The target was a secondary thiamine-phosphate synthase enzyme: MPVFTRTLSLESKGYSNMINITDQVEQVLASGGINEGIATIFVPGSTASITTIEFEPGLQQDLPRALERLAPSDASYEHDLKWGDGNGMSHIRAAVMGPGIVVPFKDKSLLLGTWQQIVLVDFDMRPRRREVIVQVLGF

The starting binder was an antibody Fv: VH: QVQLVQSGAEVKKPGASVKVSCKAFGYTFTDYWMHWVRQAPGQGLEWVGWIDPSSGATRYAQKFQGRVTMTRDTSISTAYMELSRLRSDDTAVYYCARMPNEHTVNYEVYWGQGTMVTVSS VL: DIQMTQSPSSVSASVGDRVTIACQASQSIYSLLNWYQQRPGKAPQLLIYKAKRLQSGVPSRFSGSGSGTDFTLTINSLQPEDFATYYCQQIGMRIFTFGGGTKLEIK

Structure prediction before any mutation:
Amino acid sequence: MPVFTRTLSLESKGYSNMINITDQVEQVLASGGINEGIATIFVPGSTASITTIEFEPGLQQDLPRALERLAPSDASYEHDLKWGDGNGMSHIRAAVMGPGIVVPFKDKSLLLGTWQQIVLVDFDMRPRRREVIVQVLGF
Amino acid sequence: QVQLVQSGAEVKKPGASVKVSCKAFGYTFTDYWMHWVRQAPGQGLEWVGWIDPSSGATRYAQKFQGRVTMTRDTSISTAYMELSRLRSDDTAVYYCARMPNEHTVNYEVYWGQGTMVTVSS
Amino acid sequence: DIQMTQSPSSVSASVGDRVTIACQASQSIYSLLNWYQQRPGKAPQLLIYKAKRLQSGVPSRFSGSGSGTDFTLTINSLQPEDFATYYCQQIGMRIFTFGGGTKLEIK
């Protein structure tokens, strides 16, 4: 079974910055020789996540607000008390949302809904570069 | 086979209203949004709006806000578009179309045959 | 509502030519753009969806490119049946806006 791997390099603003990477994932499929299969999209690291969302201004505000209710930035975290790095909420948000997804494709086209888009969400407390792994398996 | 069959041509005077129907065949009517698109003679395509037949929810192009009403009757799988306060520049062929919605993965677009609406004194 | 600017409004070309049609959105629509072909007296037909994806049954001489605000439809090696009007359509934010159209005429 053929497989290939590409890495996307992204500049994140942190603070729940959402980056739409759908087009970049589609470009990875276009660059390879696999026409039908699955694409795994994964962010290495425990303070960022991969998910899907309709990428429109309302939901771009709603998601960070929901995350603040789930894992507040002003709450006490045992991780922070032990290690002193102040990113406990970032780890919790990433753990709950998840580091990756699998999207099937056919004819080098992701089988996404019409407005369903793939996003990186970076919970870090500062800007940084993120690497996103796109691994394609199929035929 | 998906088929959209529209009501017949209409001739109206300025200030009147017109209601065009679009009957759907060959699929579950409530599973897909119905769009309305018009084309004035010799002119381009202009999106009027959509209706979700399951809920009755609608969205209209800003240009038509306040003059267009889209409805449906799910018991006969029929969508309707009513345009009020007609003017001569509303003269066009009006199409219904089934376009992809948020759940659609396979991109298929189906068009009705069009309904000519003529507005003249 | 998002405005779509399509250019040129018409183009004359010969069989075998390469033709390029442009479409510009007033704000980013990512890749949420479709292309339609309309032959005289017929309803429009979908050619390309999500900027680059050919609809089933569409010849490979058609291609789409672009993202964000600037998009291009290219027809390589024009055939007699390609003389028609072409429309882009953006579908972002569940609003469906057509470009003004490009009439492709035989020279």

The site centred on the target loop from S109 to W115, flanked by the E54 to P57 stretch and a helix carrying D23 and E26. Numbering is sequential along each chain, not by an antibody scheme; binder residues are marked heavy or light, and all others are the target's. Every structure and outcome here was computed, and none was measured in an assay.

The first round made light I29V in CDR-L1, where the isoleucine had no stable contact with the target. The variant showed poorer predicted binding than the start. It could not be placed reliably on the target, so contacts do not explain the loss, though the isoleucine may have supported its own loop.

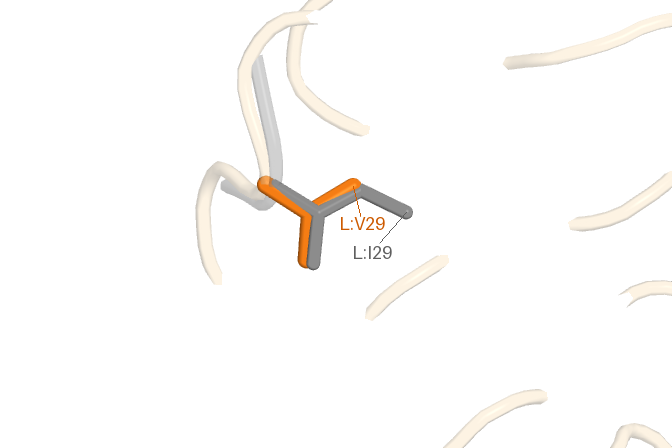
Light I29V, with the old side chain gray and the new one orange; target residues, blue in close-ups, are too distant to appear here. Here and below, any dashes link polar atoms that lie close in one sampled model; some don't hold up in repeat predictions, and the text doesn't count them.

Next came light R94L in CDR-L3, where the arginine formed a salt bridge with E54 and lay against W115. Against the running best, still the starting design, the variant lost on predicted affinity. No trustworthy pose emerged, but leucine cannot pair with a carboxylate, so the missing salt bridge was a likely cause.

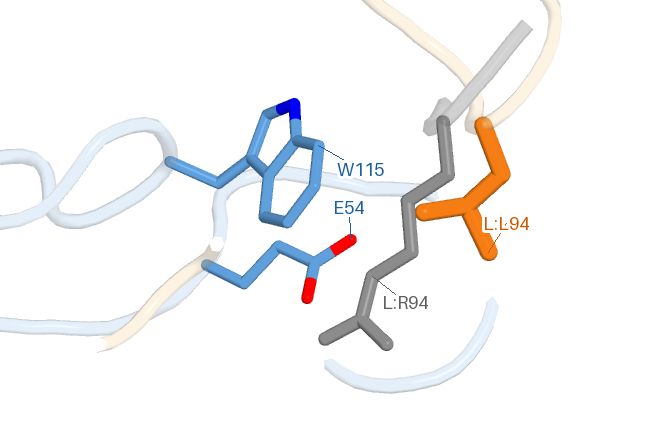
Light R94L, with target E54 and W115.

The third round combined heavy W33Y, light Y30L and light R94L. The CDR-H1 tryptophan had rested on W115, the CDR-L1 tyrosine on N20 and F55, and the arginine had engaged E54 and W115. Together the mutations were predicted to weaken binding, and the complex was too uncertain to read. Light R94L had already lost alone, so this said little about the other two.

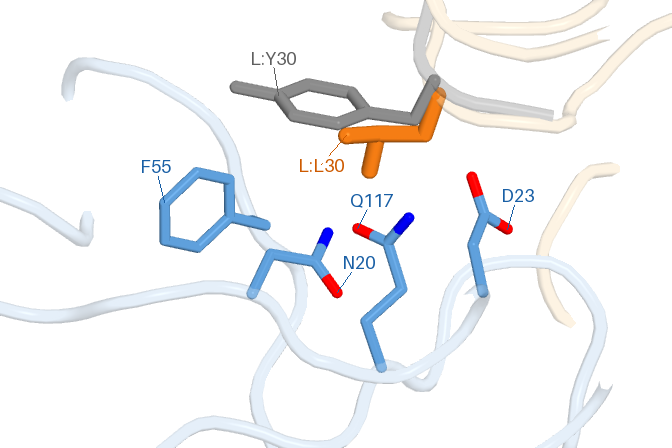
Light Y30L, laid onto the earlier design's pose, with target N20, D23, F55 and Q117.

Light K50F replaced a CDR-L2 lysine that hydrogen-bonded to the backbone of G113 and leaned on T114. The prediction flagged it as probably looser than the running best. There was no dependable pose to inspect; the ring may have suffered for offering no donor to that backbone.

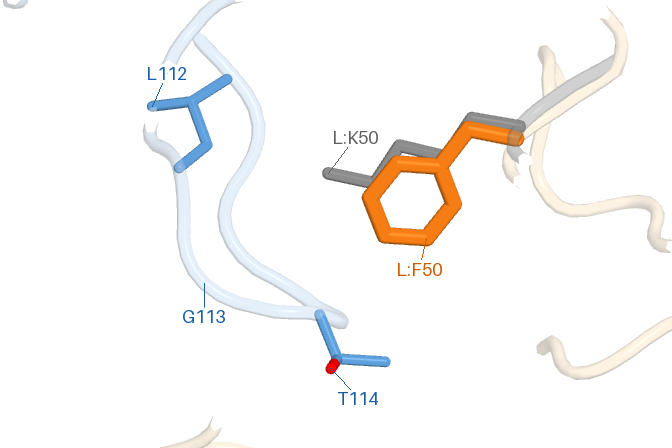
Light K50F, with target L112, G113 and T114.

Further along CDR-L2, light K52R changed a lysine that only grazed Q27. When it went into the binder, predicted affinity rose, and the variant became the running best. The arginine formed salt bridges with D23 and E26. Since the charge was unchanged, the gain probably came from its longer reach and its broad guanidinium group, which suits the carboxylates on this helix.

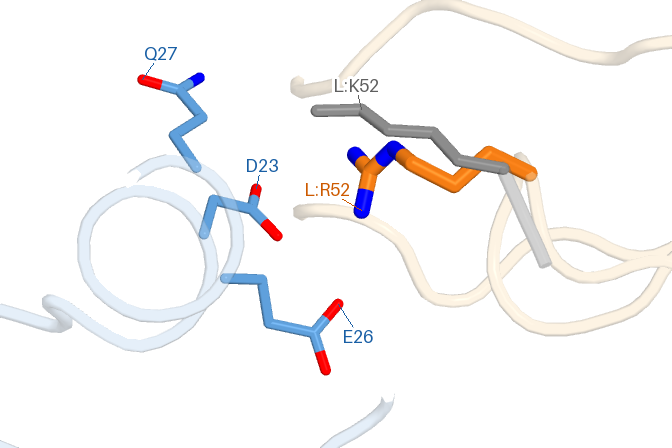
Light K52R, with target D23, E26 and Q27.

Light R52F then exchanged that arginine, paired with D23 and E26, for an aromatic ring. Grafting it onto the running best loosened the modelled grip, so the arginine stayed. The phenylalanine lay against E26 without any charge pairing, and light K50 lost its contacts with G113 and T114. This acidic patch appeared to prefer a well-placed positive charge to mere coverage.

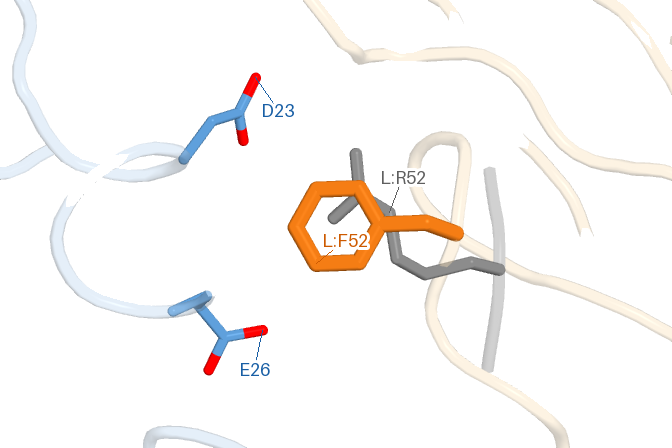
Light R52F, with target D23 and E26.

The seventh round brought together heavy E102S, heavy Y107K and light R53L. In CDR-H3, the glutamate had packed against W115 and the tyrosine had brushed T114; in CDR-L2, the arginine had a salt bridge to E26 and both hydrogen-bonded to and rested on S109. The variant showed far poorer predicted binding and gave no reliable pose. Stripping polar contacts and packing at once could account for that, but no single mutation could be blamed.

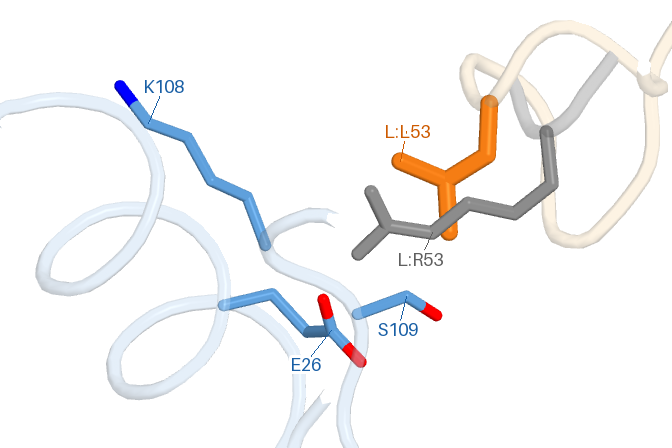
Light R53L, with target E26, K108 and S109.

Heavy N101V altered a CDR-H3 residue that made a backbone hydrogen bond to T114. Against the running best, it roughly tied on predicted affinity and was not carried forward. Valine kept the bond, and heavy E102 gained a backbone-to-backbone hydrogen bond with T114 to no evident benefit. A contact made through the main chain presumably did not need the asparagine's amide.

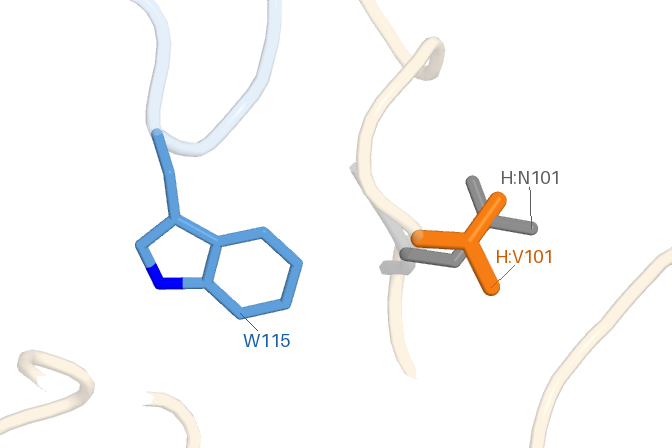
Heavy N101V, with target W115.

Light G92Y put a large side chain into CDR-L3, where the glycine had hardly reached W115. It strengthened predicted binding and joined light R52 in the running best. The tyrosine hydrogen-bonded to the backbone of F55 and packed against E56. It seems to have filled unused space, with the ring supplying surface and the hydroxyl a polar anchor.

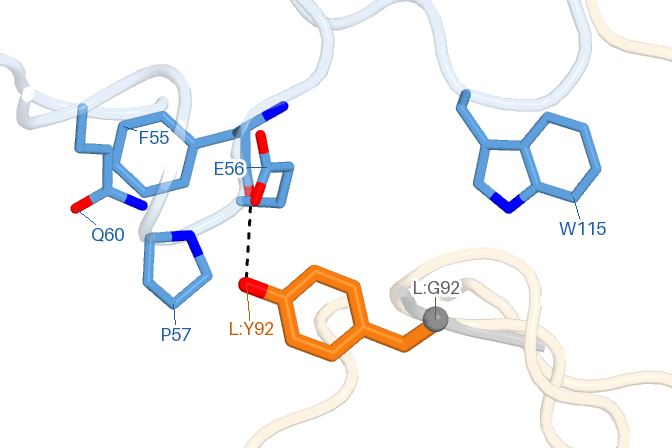
Light G92Y, with target F55, E56, P57, Q60 and W115.

The tenth round combined heavy N101D with light R52K and light Y92G. The asparagine had its backbone bond to T114, the arginine at this stage paired with D23, and the tyrosine held F55 and E56. The prediction flagged this set as probably much looser than the running best, and its placement was uncertain. Undoing two earlier gains plausibly explained much of the drop, leaving the aspartate's own effect unknown.

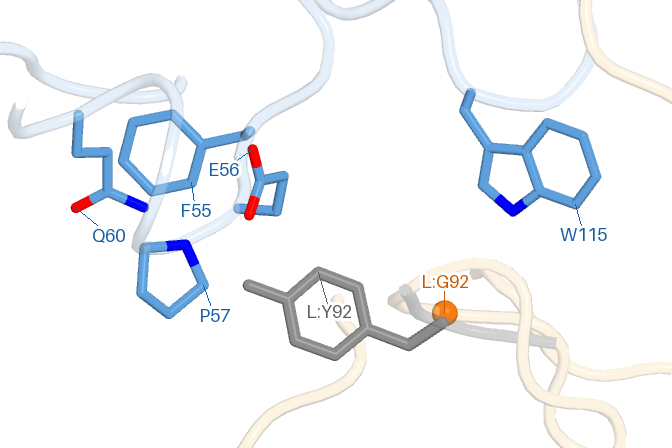
Light Y92G, with target F55, E56, P57, Q60 and W115.

Heavy N101G, light Y30I and light R53K came next. Beforehand, the asparagine bonded through its backbone to T114, the tyrosine covered N20 and F55, and the arginine paired with E26, rested on S109 and hydrogen-bonded to the L110 backbone. With all three in the binder, computed affinity rose, and this became the running best.

The glycine kept the T114 bond, and the isoleucine sat against F55 and Q117. The lysine kept the E26 salt bridge and the S109 packing, and its hydrogen bond went to S109. Meanwhile, light L32 stopped packing against W115, and light K50 against T114. The loops may have settled into a better overall fit, but the credit could not be divided among the mutations.

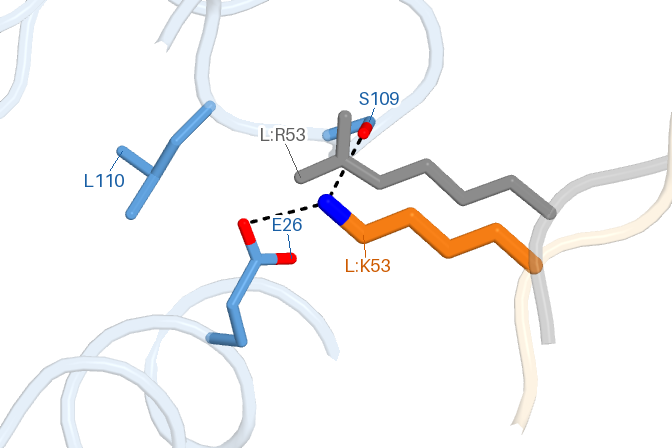
Light R53K, with target E26, S109 and L110.

Heavy G101Y then placed a ring on the new glycine, whose contact was the backbone bond to T114. Grafted onto the running best, it loosened the predicted grip and was dropped. The bond survived and the ring added no steady contact, so the contacts do not explain the loss. Valine had been tolerated in an earlier background; tyrosine may have been too bulky, or this loop may have benefited from glycine's flexibility.

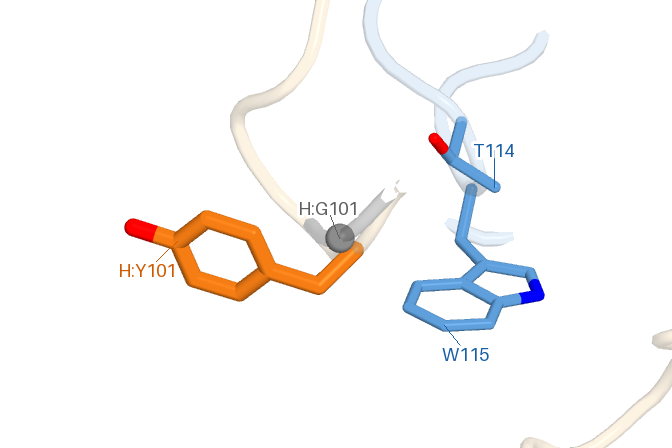
Heavy G101Y, with target T114 and W115.

The thirteenth round made heavy T104F, heavy Y107T and light I30T. The CDR-H3 threonine had a backbone hydrogen bond to T114, which the tyrosine just skimmed, while the isoleucine lay on F55 and Q117. The variant showed much poorer predicted binding than the running best. Neither new heavy residue held a stable contact, and light T30 only brushed N20 and F55. Loosening both chains' hold at once probably explained the size of the drop, though no mutation was tested alone.

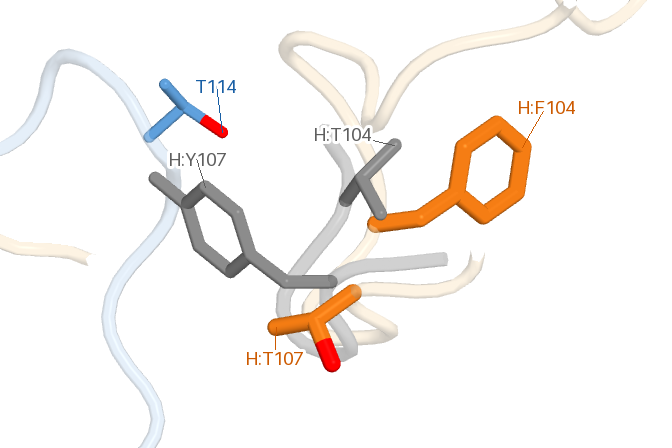
Heavy T104F and heavy Y107T, with target T114.

Heavy E102W replaced the glutamate lying against W115. Against the running best, the variant lost on predicted affinity. The new tryptophan still packed against W115, so the contacts offered no clear reason; more aromatic surface was evidently no advantage here.

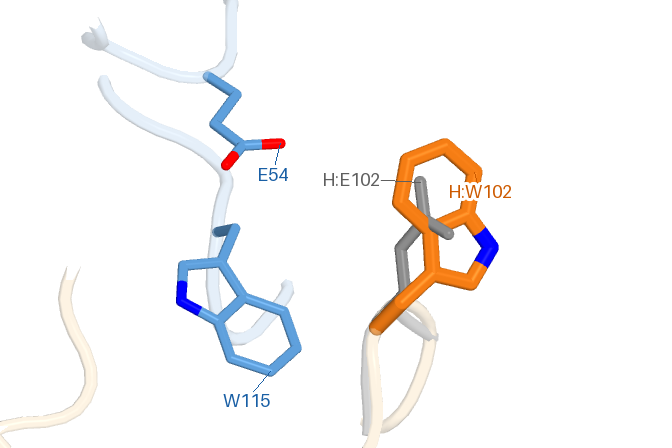
Heavy E102W, with target E54 and W115.

The best design overall came from the eleventh round and carried heavy N101G with light Y30I, K52R, R53K and G92Y. It was predicted to bind far better than the start, with moderate confidence in the modelled interface.

Its sequence was: VH: QVQLVQSGAEVKKPGASVKVSCKAFGYTFTDYWMHWVRQAPGQGLEWVGWIDPSSGATRYAQKFQGRVTMTRDTSISTAYMELSRLRSDDTAVYYCARMPGEHTVNYEVYWGQGTMVTVSS VL: DIQMTQSPSSVSASVGDRVTIACQASQSIISLLNWYQQRPGKAPQLLIYKARKLQSGVPSRFSGSGSGTDFTLTINSLQPEDFATYYCQQIYMRIFTFGGGTKLEIK

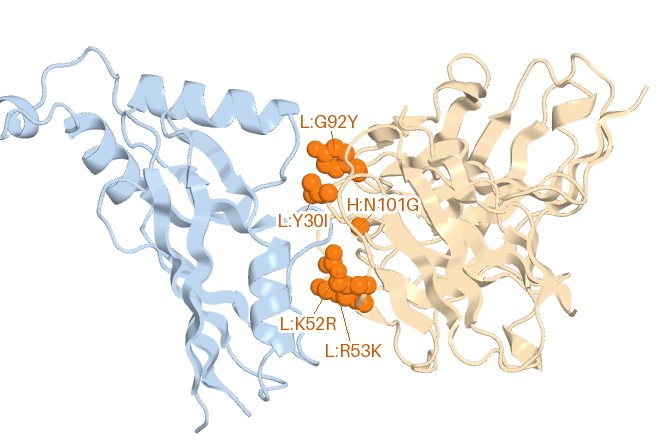
The whole final complex, with the target pale blue, the binder pale orange and the side chains that differ from the start as orange spheres.

The predictions favored a binder that surrounded W115, using the aromatic rings of heavy W33 and light F96 and the long side chains of heavy E102 and light R94. Backbone hydrogen bonds held the same target loop, from heavy G101 and heavy T104 to T114 and from light I91 to W115. Hydrophobic side chains covered the margins, with heavy V105 on L111, light M93 on P57 and light I30 on F55 and Q117.

The target's acids were best met with positive charge: arginine at light 52 for D23, helped by a hydrogen bond from light S31, lysine or arginine at light 53 for E26, and arginine at light 94 for E54. The clearest individual gains were light R52 and light Y92, whose ring and hydroxyl suited F55 and E56. The predictions argued against hydrophobic replacements for the basic residues at light 50, 52 and 94, against shortening light I29, and against large aromatics at heavy 101 and 102. Leucine at light 53, threonine at light 30 and phenylalanine at heavy 104 also looked unpromising, though each was seen only alongside other mutations.